An aspartate on a helix sits at the centre of this site on the P2-like prophage tail protein X from Novispirillaceae. Our binder is a nanobody. Every structure and shift in binding here is a computational prediction, not an observation.

Target: MRTYAVDQDGIRLDRVVLDAYGTLAGAYEAVIEANPGLAGRIQALMAGDVVNLPSLPNPVQGAALPQRLFD

Starting nanobody: QVQLAETGGGLVQPGGARTLSCAASESISVRWNMGWYRQAPGKPRELVAEIAASGKKFYGDSLKGRFTISRDNAANTVNLQMNNLAPEDTALYYCNADPIKRSPDKDYWGQGTQVTVSS

We number each chain sequentially, without an antibody scheme. That aspartate, target Asp19, meets the binder's Asn33, Ala52, Ser54, Lys56 and Phe58. Each mutant is made from the best design so far, the incumbent, and judged against it.

## E50S and K56Y

Do E50S and K56Y, both in CDR2, make the binder stick better? No, predicted binding worsens. Binder Glu50 and Lys56 form salt bridges with target Arg2 and Asp19, respectively. Removing both charges may explain why the mutant has no reliable pose.

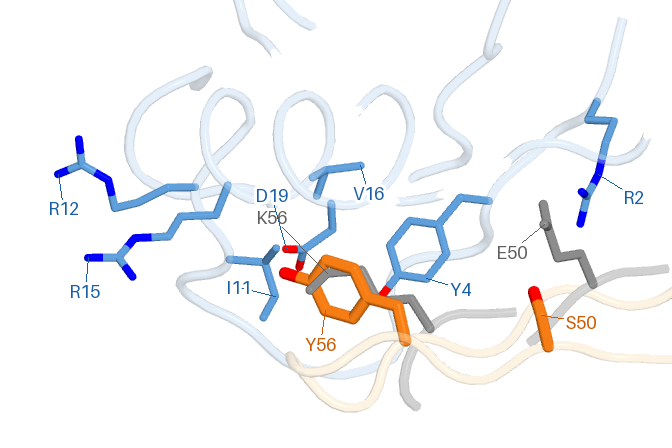
K56Y and E50S, old side chains gray and new ones orange, with target residues including Arg2, Tyr4 and Asp19 in blue. Only one of the repeated predictions is pictured each time, with dashes for its possible hydrogen bonds; the discussion ignores those that don't recur across predictions.

## A52S and R102D

Do A52S and R102D hurt? Yes, modelled binding suffers. Ala52 in CDR2 rests against target Asp19, while Arg102 in CDR3 has no steady partner. A hydroxyl may suit that packing poorly, but the mutant's placement is uncertain.

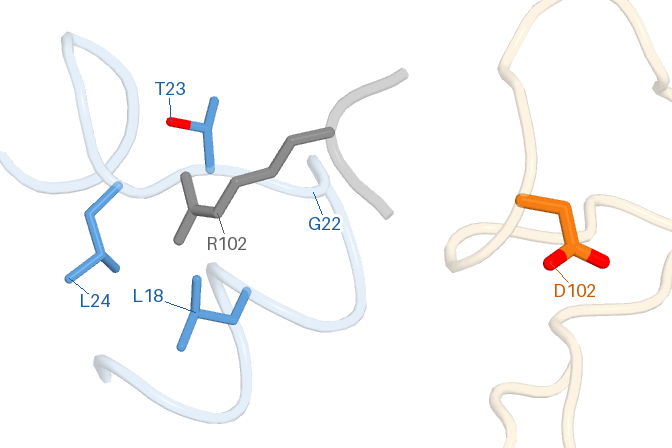
R102D, overlaid on the incumbent's pose, with target Leu18, Gly22, Thr23 and Leu24.

## S54R and D105R

Do S54R and D105R strengthen, weaken or preserve binding? They weaken it, by this prediction, and no clear pose emerges. Ser54 in CDR2 hydrogen-bonds to target Asp19, and arginine may be too long there despite its attractive charge. Asp105 in CDR3 has no steady contact to lose.

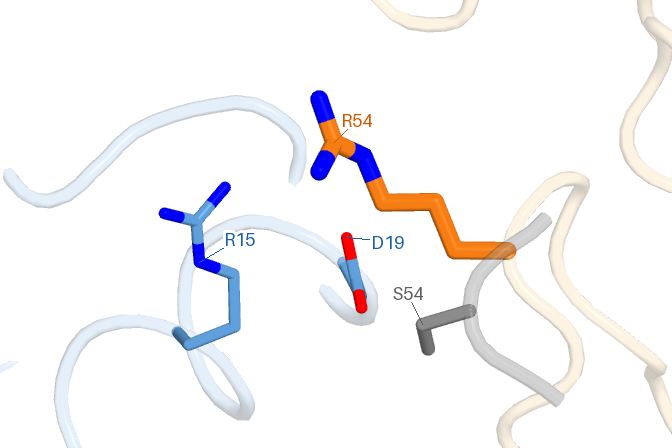
S54R with target Arg15 and Asp19.

## E50T and Y59I

What follows from E50T and Y59I in CDR2? Weaker predicted engagement, with an unsettled pose. Threonine cannot replace the salt bridge to target Arg2. Binder Tyr59 hydrogen-bonds to target Thr3 backbone to backbone, which isoleucine could in principle also do, so the lost charge is the likelier cause.

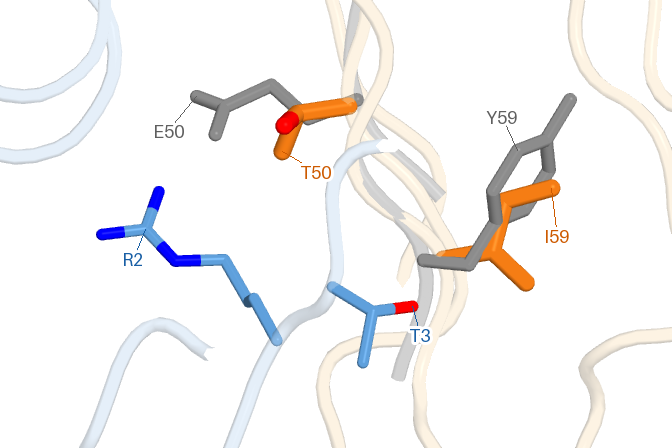
Y59I and E50T, overlaid on the incumbent's pose, with target Arg2 and Thr3.

## N33R and F58L

Do N33R and F58L improve the grip? No, computed binding falls. Asn33 in CDR1 hydrogen-bonds to the backbone of target Asp19, while Phe58 in CDR2 nestles among target Arg2, Tyr4, Asp19, Ala20 and Leu53. Leucine may underfill that space, or arginine may crowd the helix; no dependable pose tells us which.

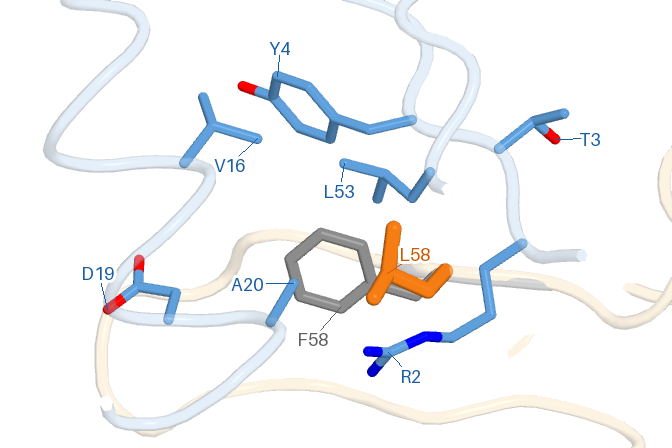
F58L, overlaid on the incumbent's pose, with target Tyr4, Ala20 and Leu53.

## K56M and F58W

Do K56M and F58W cost us binding? Yes, in the prediction, and the pose is uncertain. Binder Lys56 lies along target Tyr4 and Val16 while pairing with Asp19. Methionine offers similar length without the charge, and tryptophan may overfill the phenylalanine's space.

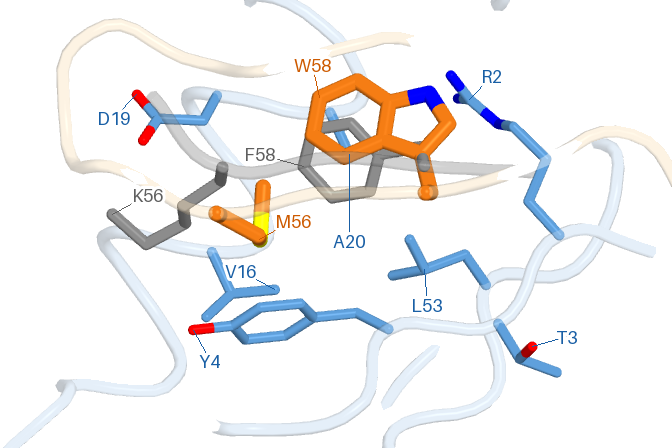
F58W and K56M with target Tyr4, Val16 and Asp19.

## S54R and P104T

Is binding stronger, weaker or preserved with S54R and P104T? Weaker, as modelled, with no secure placement. Arginine again replaces the hydroxyl that bonds to target Asp19, while Pro104 in CDR3 lacks a steady contact. The repeat casts suspicion on S54R without isolating it.

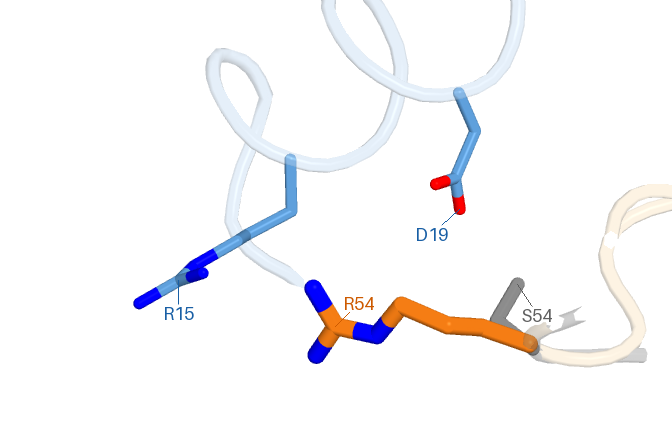
S54R, overlaid on the incumbent's pose, with target Arg15 and Asp19.

## N33S and F58M

What do N33S and F58M do to engagement? They are predicted to weaken it. Serine may fall short of the backbone of target Asp19, and methionine lacks a flat ring to lay against target Arg2 and Tyr4. Without a trustworthy pose, both remain guesses.

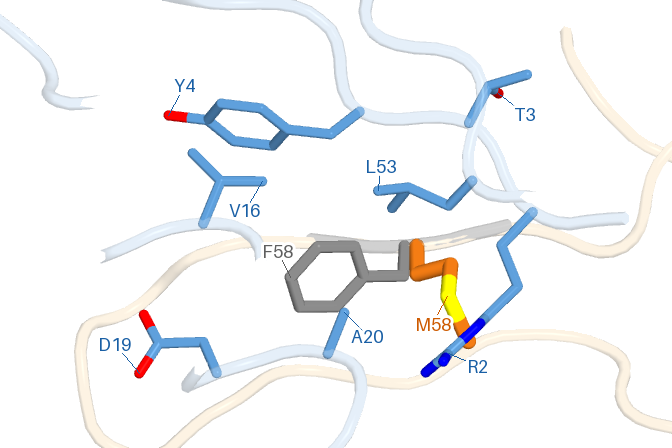
F58M, overlaid on the incumbent's pose, with target Arg2, Tyr4 and Leu53.

## S54D and R102K

Does the binder hold better with S54D and R102K? No, predicted binding worsens and the pose is unresolved. Replacing the serine's hydroxyl with a carboxylate plausibly repels target Asp19. R102K keeps its charge and removes no steady contact.

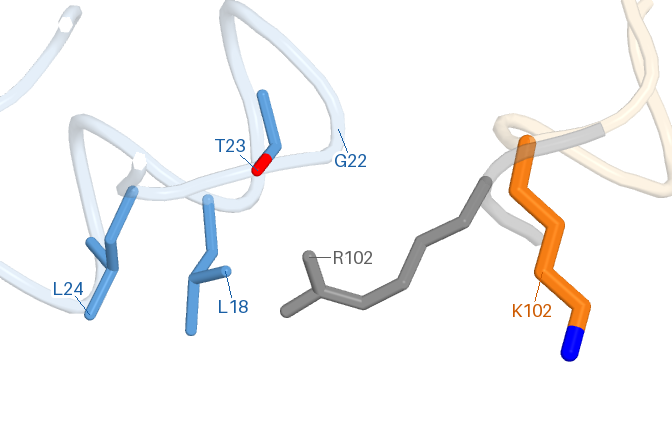
R102K, overlaid on the incumbent's pose, with target Leu18, Gly22, Thr23 and Leu24.

## I100L and K101T

Do I100L and K101T in CDR3 hurt? No, they are predicted to help, and this mutant becomes the incumbent. Neither old residue touches the target steadily, nor does the new threonine, but Leu100 settles against target Gly22. Glycine leaves its backbone accessible, and leucine, branching farther out than isoleucine, may cover it better.

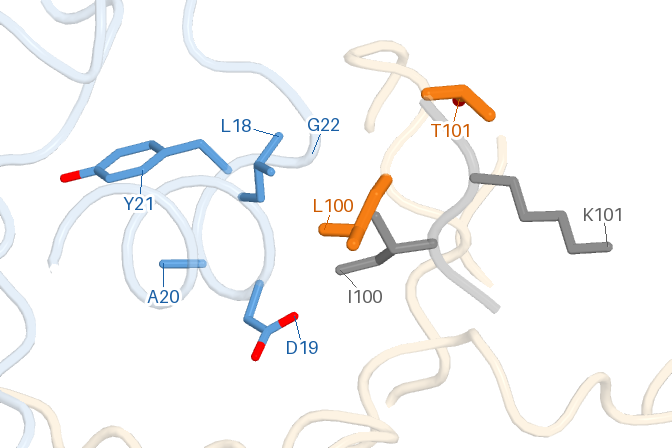
I100L and K101T with target Leu18 through Gly22.

## F58Y and L100Q

Do F58Y and L100Q strengthen, weaken or preserve binding? They weaken it greatly, by this prediction, leaving no convincing pose. Tyrosine may push a hydroxyl toward nonpolar target Ala20 and Leu53, while glutamine puts a polar amide where leucine covers target Gly22.

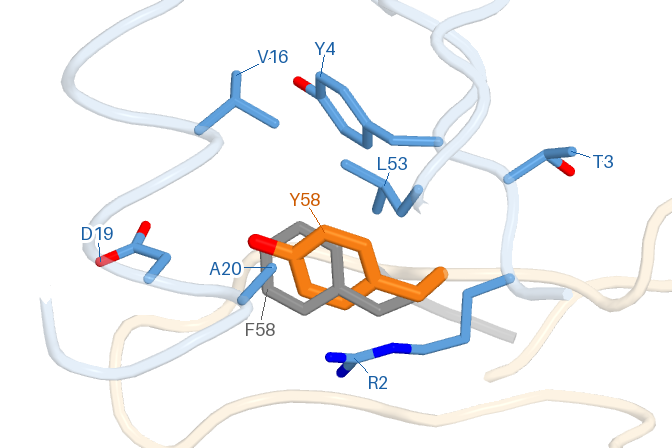
F58Y with target Tyr4, Ala20 and Leu53.

## F58I and L100I

What should we expect from F58I and L100I? Much weaker predicted engagement, with placement in doubt. The binder loses both the ring spanning the target's strand and helix and the leucine on target Gly22. Isoleucine is hydrophobic too, so shape appears to matter.

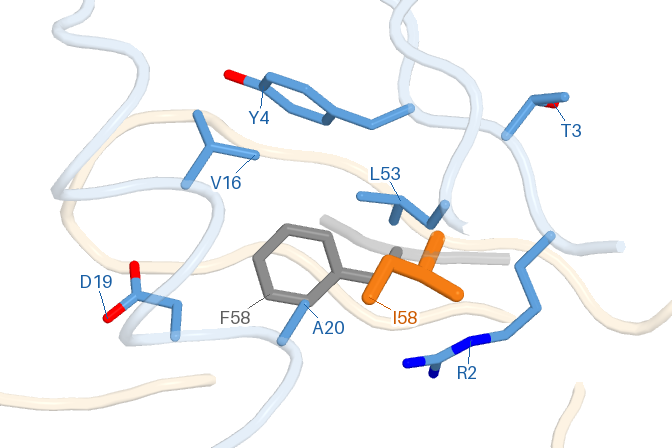
F58I with target Arg2, Tyr4 and Ala20.

## K56L and Y59I

Do K56L and Y59I tighten the hold? No, computed binding worsens. Binder Leu56 still touches target Tyr4, Val16 and Asp19, Ile59 keeps the backbone bond to target Thr3, and framework Asp61 gains one to target Met1. The missing salt bridge to Asp19 is a plausible cause, though Y59I may contribute.

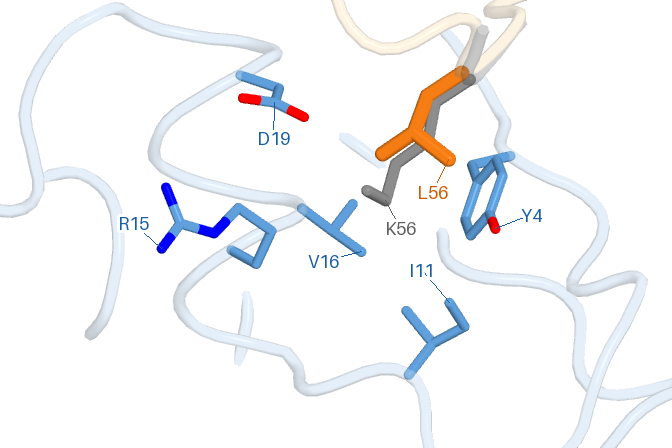
K56L with target Tyr4, Val16 and Asp19.

## N33L and Y59K

Do N33L and Y59K harm binding? No, the prediction improves, and both changes join the incumbent. Binder Leu33 gives up a hydrogen bond and only grazes target Arg2, Asp19 and Ala20, while Lys59 keeps the backbone bond to target Thr3. Elsewhere, binder Leu100 gains packing on target Tyr21, and binder Lys56 loses packing on Asp19 but keeps the salt bridge. A subtle repositioning may explain the gain.

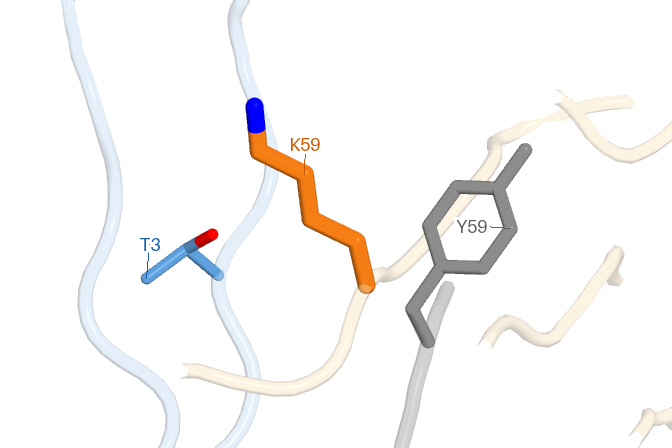
Y59K with target Thr3.

## S54P and K57R

Do S54P and K57R raise, lower or preserve affinity? They lower it sharply, as modelled, and no firm pose remains. Proline cannot donate the serine's hydrogen bond to target Asp19 and may distort CDR2. Binder Lys57 only brushes target Thr3 and Tyr4, and arginine retains its charge.

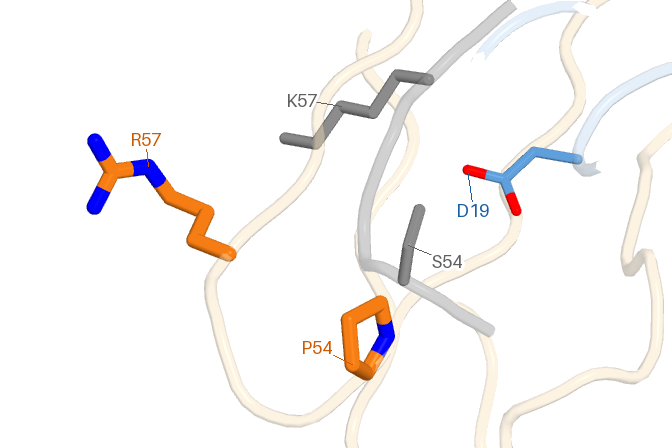
S54P and K57R, overlaid on the incumbent's pose, with target Asp19.

## K57I and P104G

What comes of K57I and P104G? Stronger predicted engagement, so both are carried forward. Binder Ile57 skims target Thr3 and Tyr4 just as lysine does, and position 104 still has no steady partner. The contacts do not explain this gain.

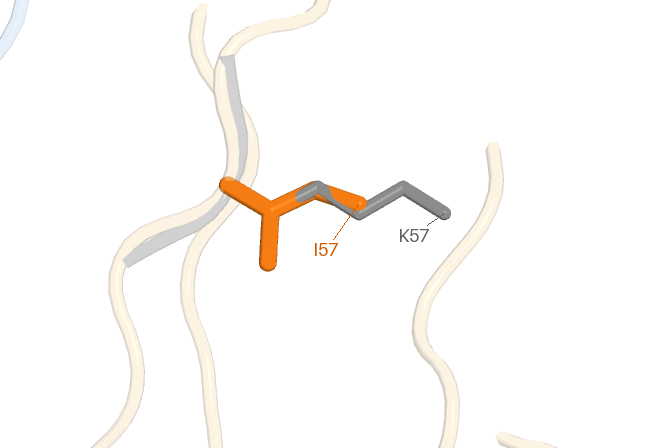
K57I, with no target residue close enough to draw.

## G55N and K56F

Do G55N and K56F in CDR2 make the binder stick better? No, predicted binding stays roughly level, and the incumbent stands. Position 55 makes no steady contact either way. Binder Phe56 forfeits the salt bridge but spreads across target Tyr4, Ile11, Arg15, Val16 and Asp19, so broader packing may offset the lost charge.

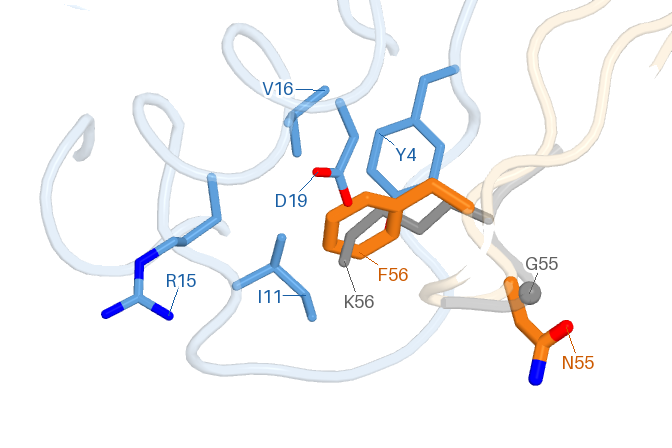
K56F and G55N with target Tyr4, Ile11, Arg15, Val16 and Asp19.

## I57L and L100F

Do I57L and L100F hurt? Yes, modelled binding suffers badly. Phenylalanine may be too bulky where binder Leu100 meets target Tyr21 and Gly22. Binder Ile57 makes only glancing contact, but without a reliable pose we cannot dismiss its replacement.

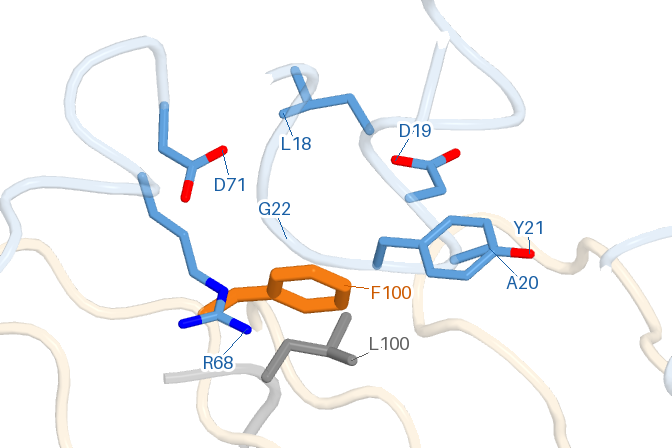
L100F with target Leu18, Tyr21 and Gly22.

## What the target asks for

The best design carries N33L, K57I, Y59K, I100L, K101T and P104G. Its predicted binding is far better than the starting nanobody's, with moderate confidence in the interface.

Final nanobody: QVQLAETGGGLVQPGGARTLSCAASESISVRWLMGWYRQAPGKPRELVAEIAASGKIFKGDSLKGRFTISRDNAANTVNLQMNNLAPEDTALYYCNADPLTRSGDKDYWGQGTQVTVSS

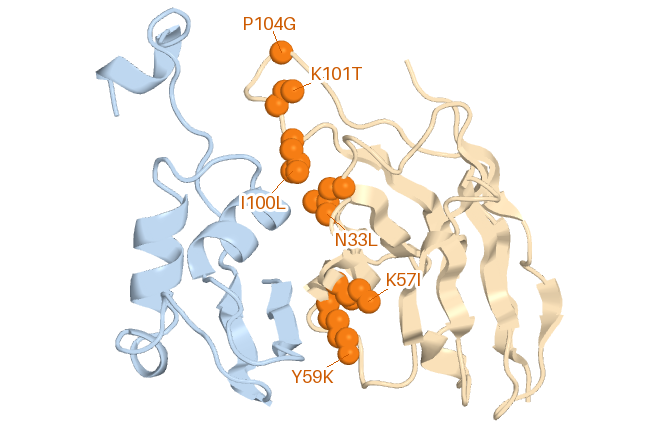
The final complex, target pale blue and binder pale orange, with side chains that differ from the start as orange spheres.

The predictions favor an interface built on CDR2: acidic Glu50 facing target Arg2, small Ala52 and hydrogen-bonding Ser54 beside target Asp19, and Phe58 bridging strand and helix. Binder position 56 suits lysine, though phenylalanine does about as well alongside G55N. Position 59 holds target Thr3 through its backbone, with tyrosine or lysine.

At the edges, they favor binder Leu100 against target Tyr21 and Gly22, and accept leucine at 33 and isoleucine at 57. Binder Leu47, Asp61 and Arg102 add packing on target Arg2, Met1 and Gln61, respectively.

Because the changes come in pairs, advice on any one position is an inference. Still, the predictions argue against removing the binder's charge at 50, placing arginine, aspartate or proline at 54, replacing Phe58, or making position 100 polar, aromatic or branched close to the backbone.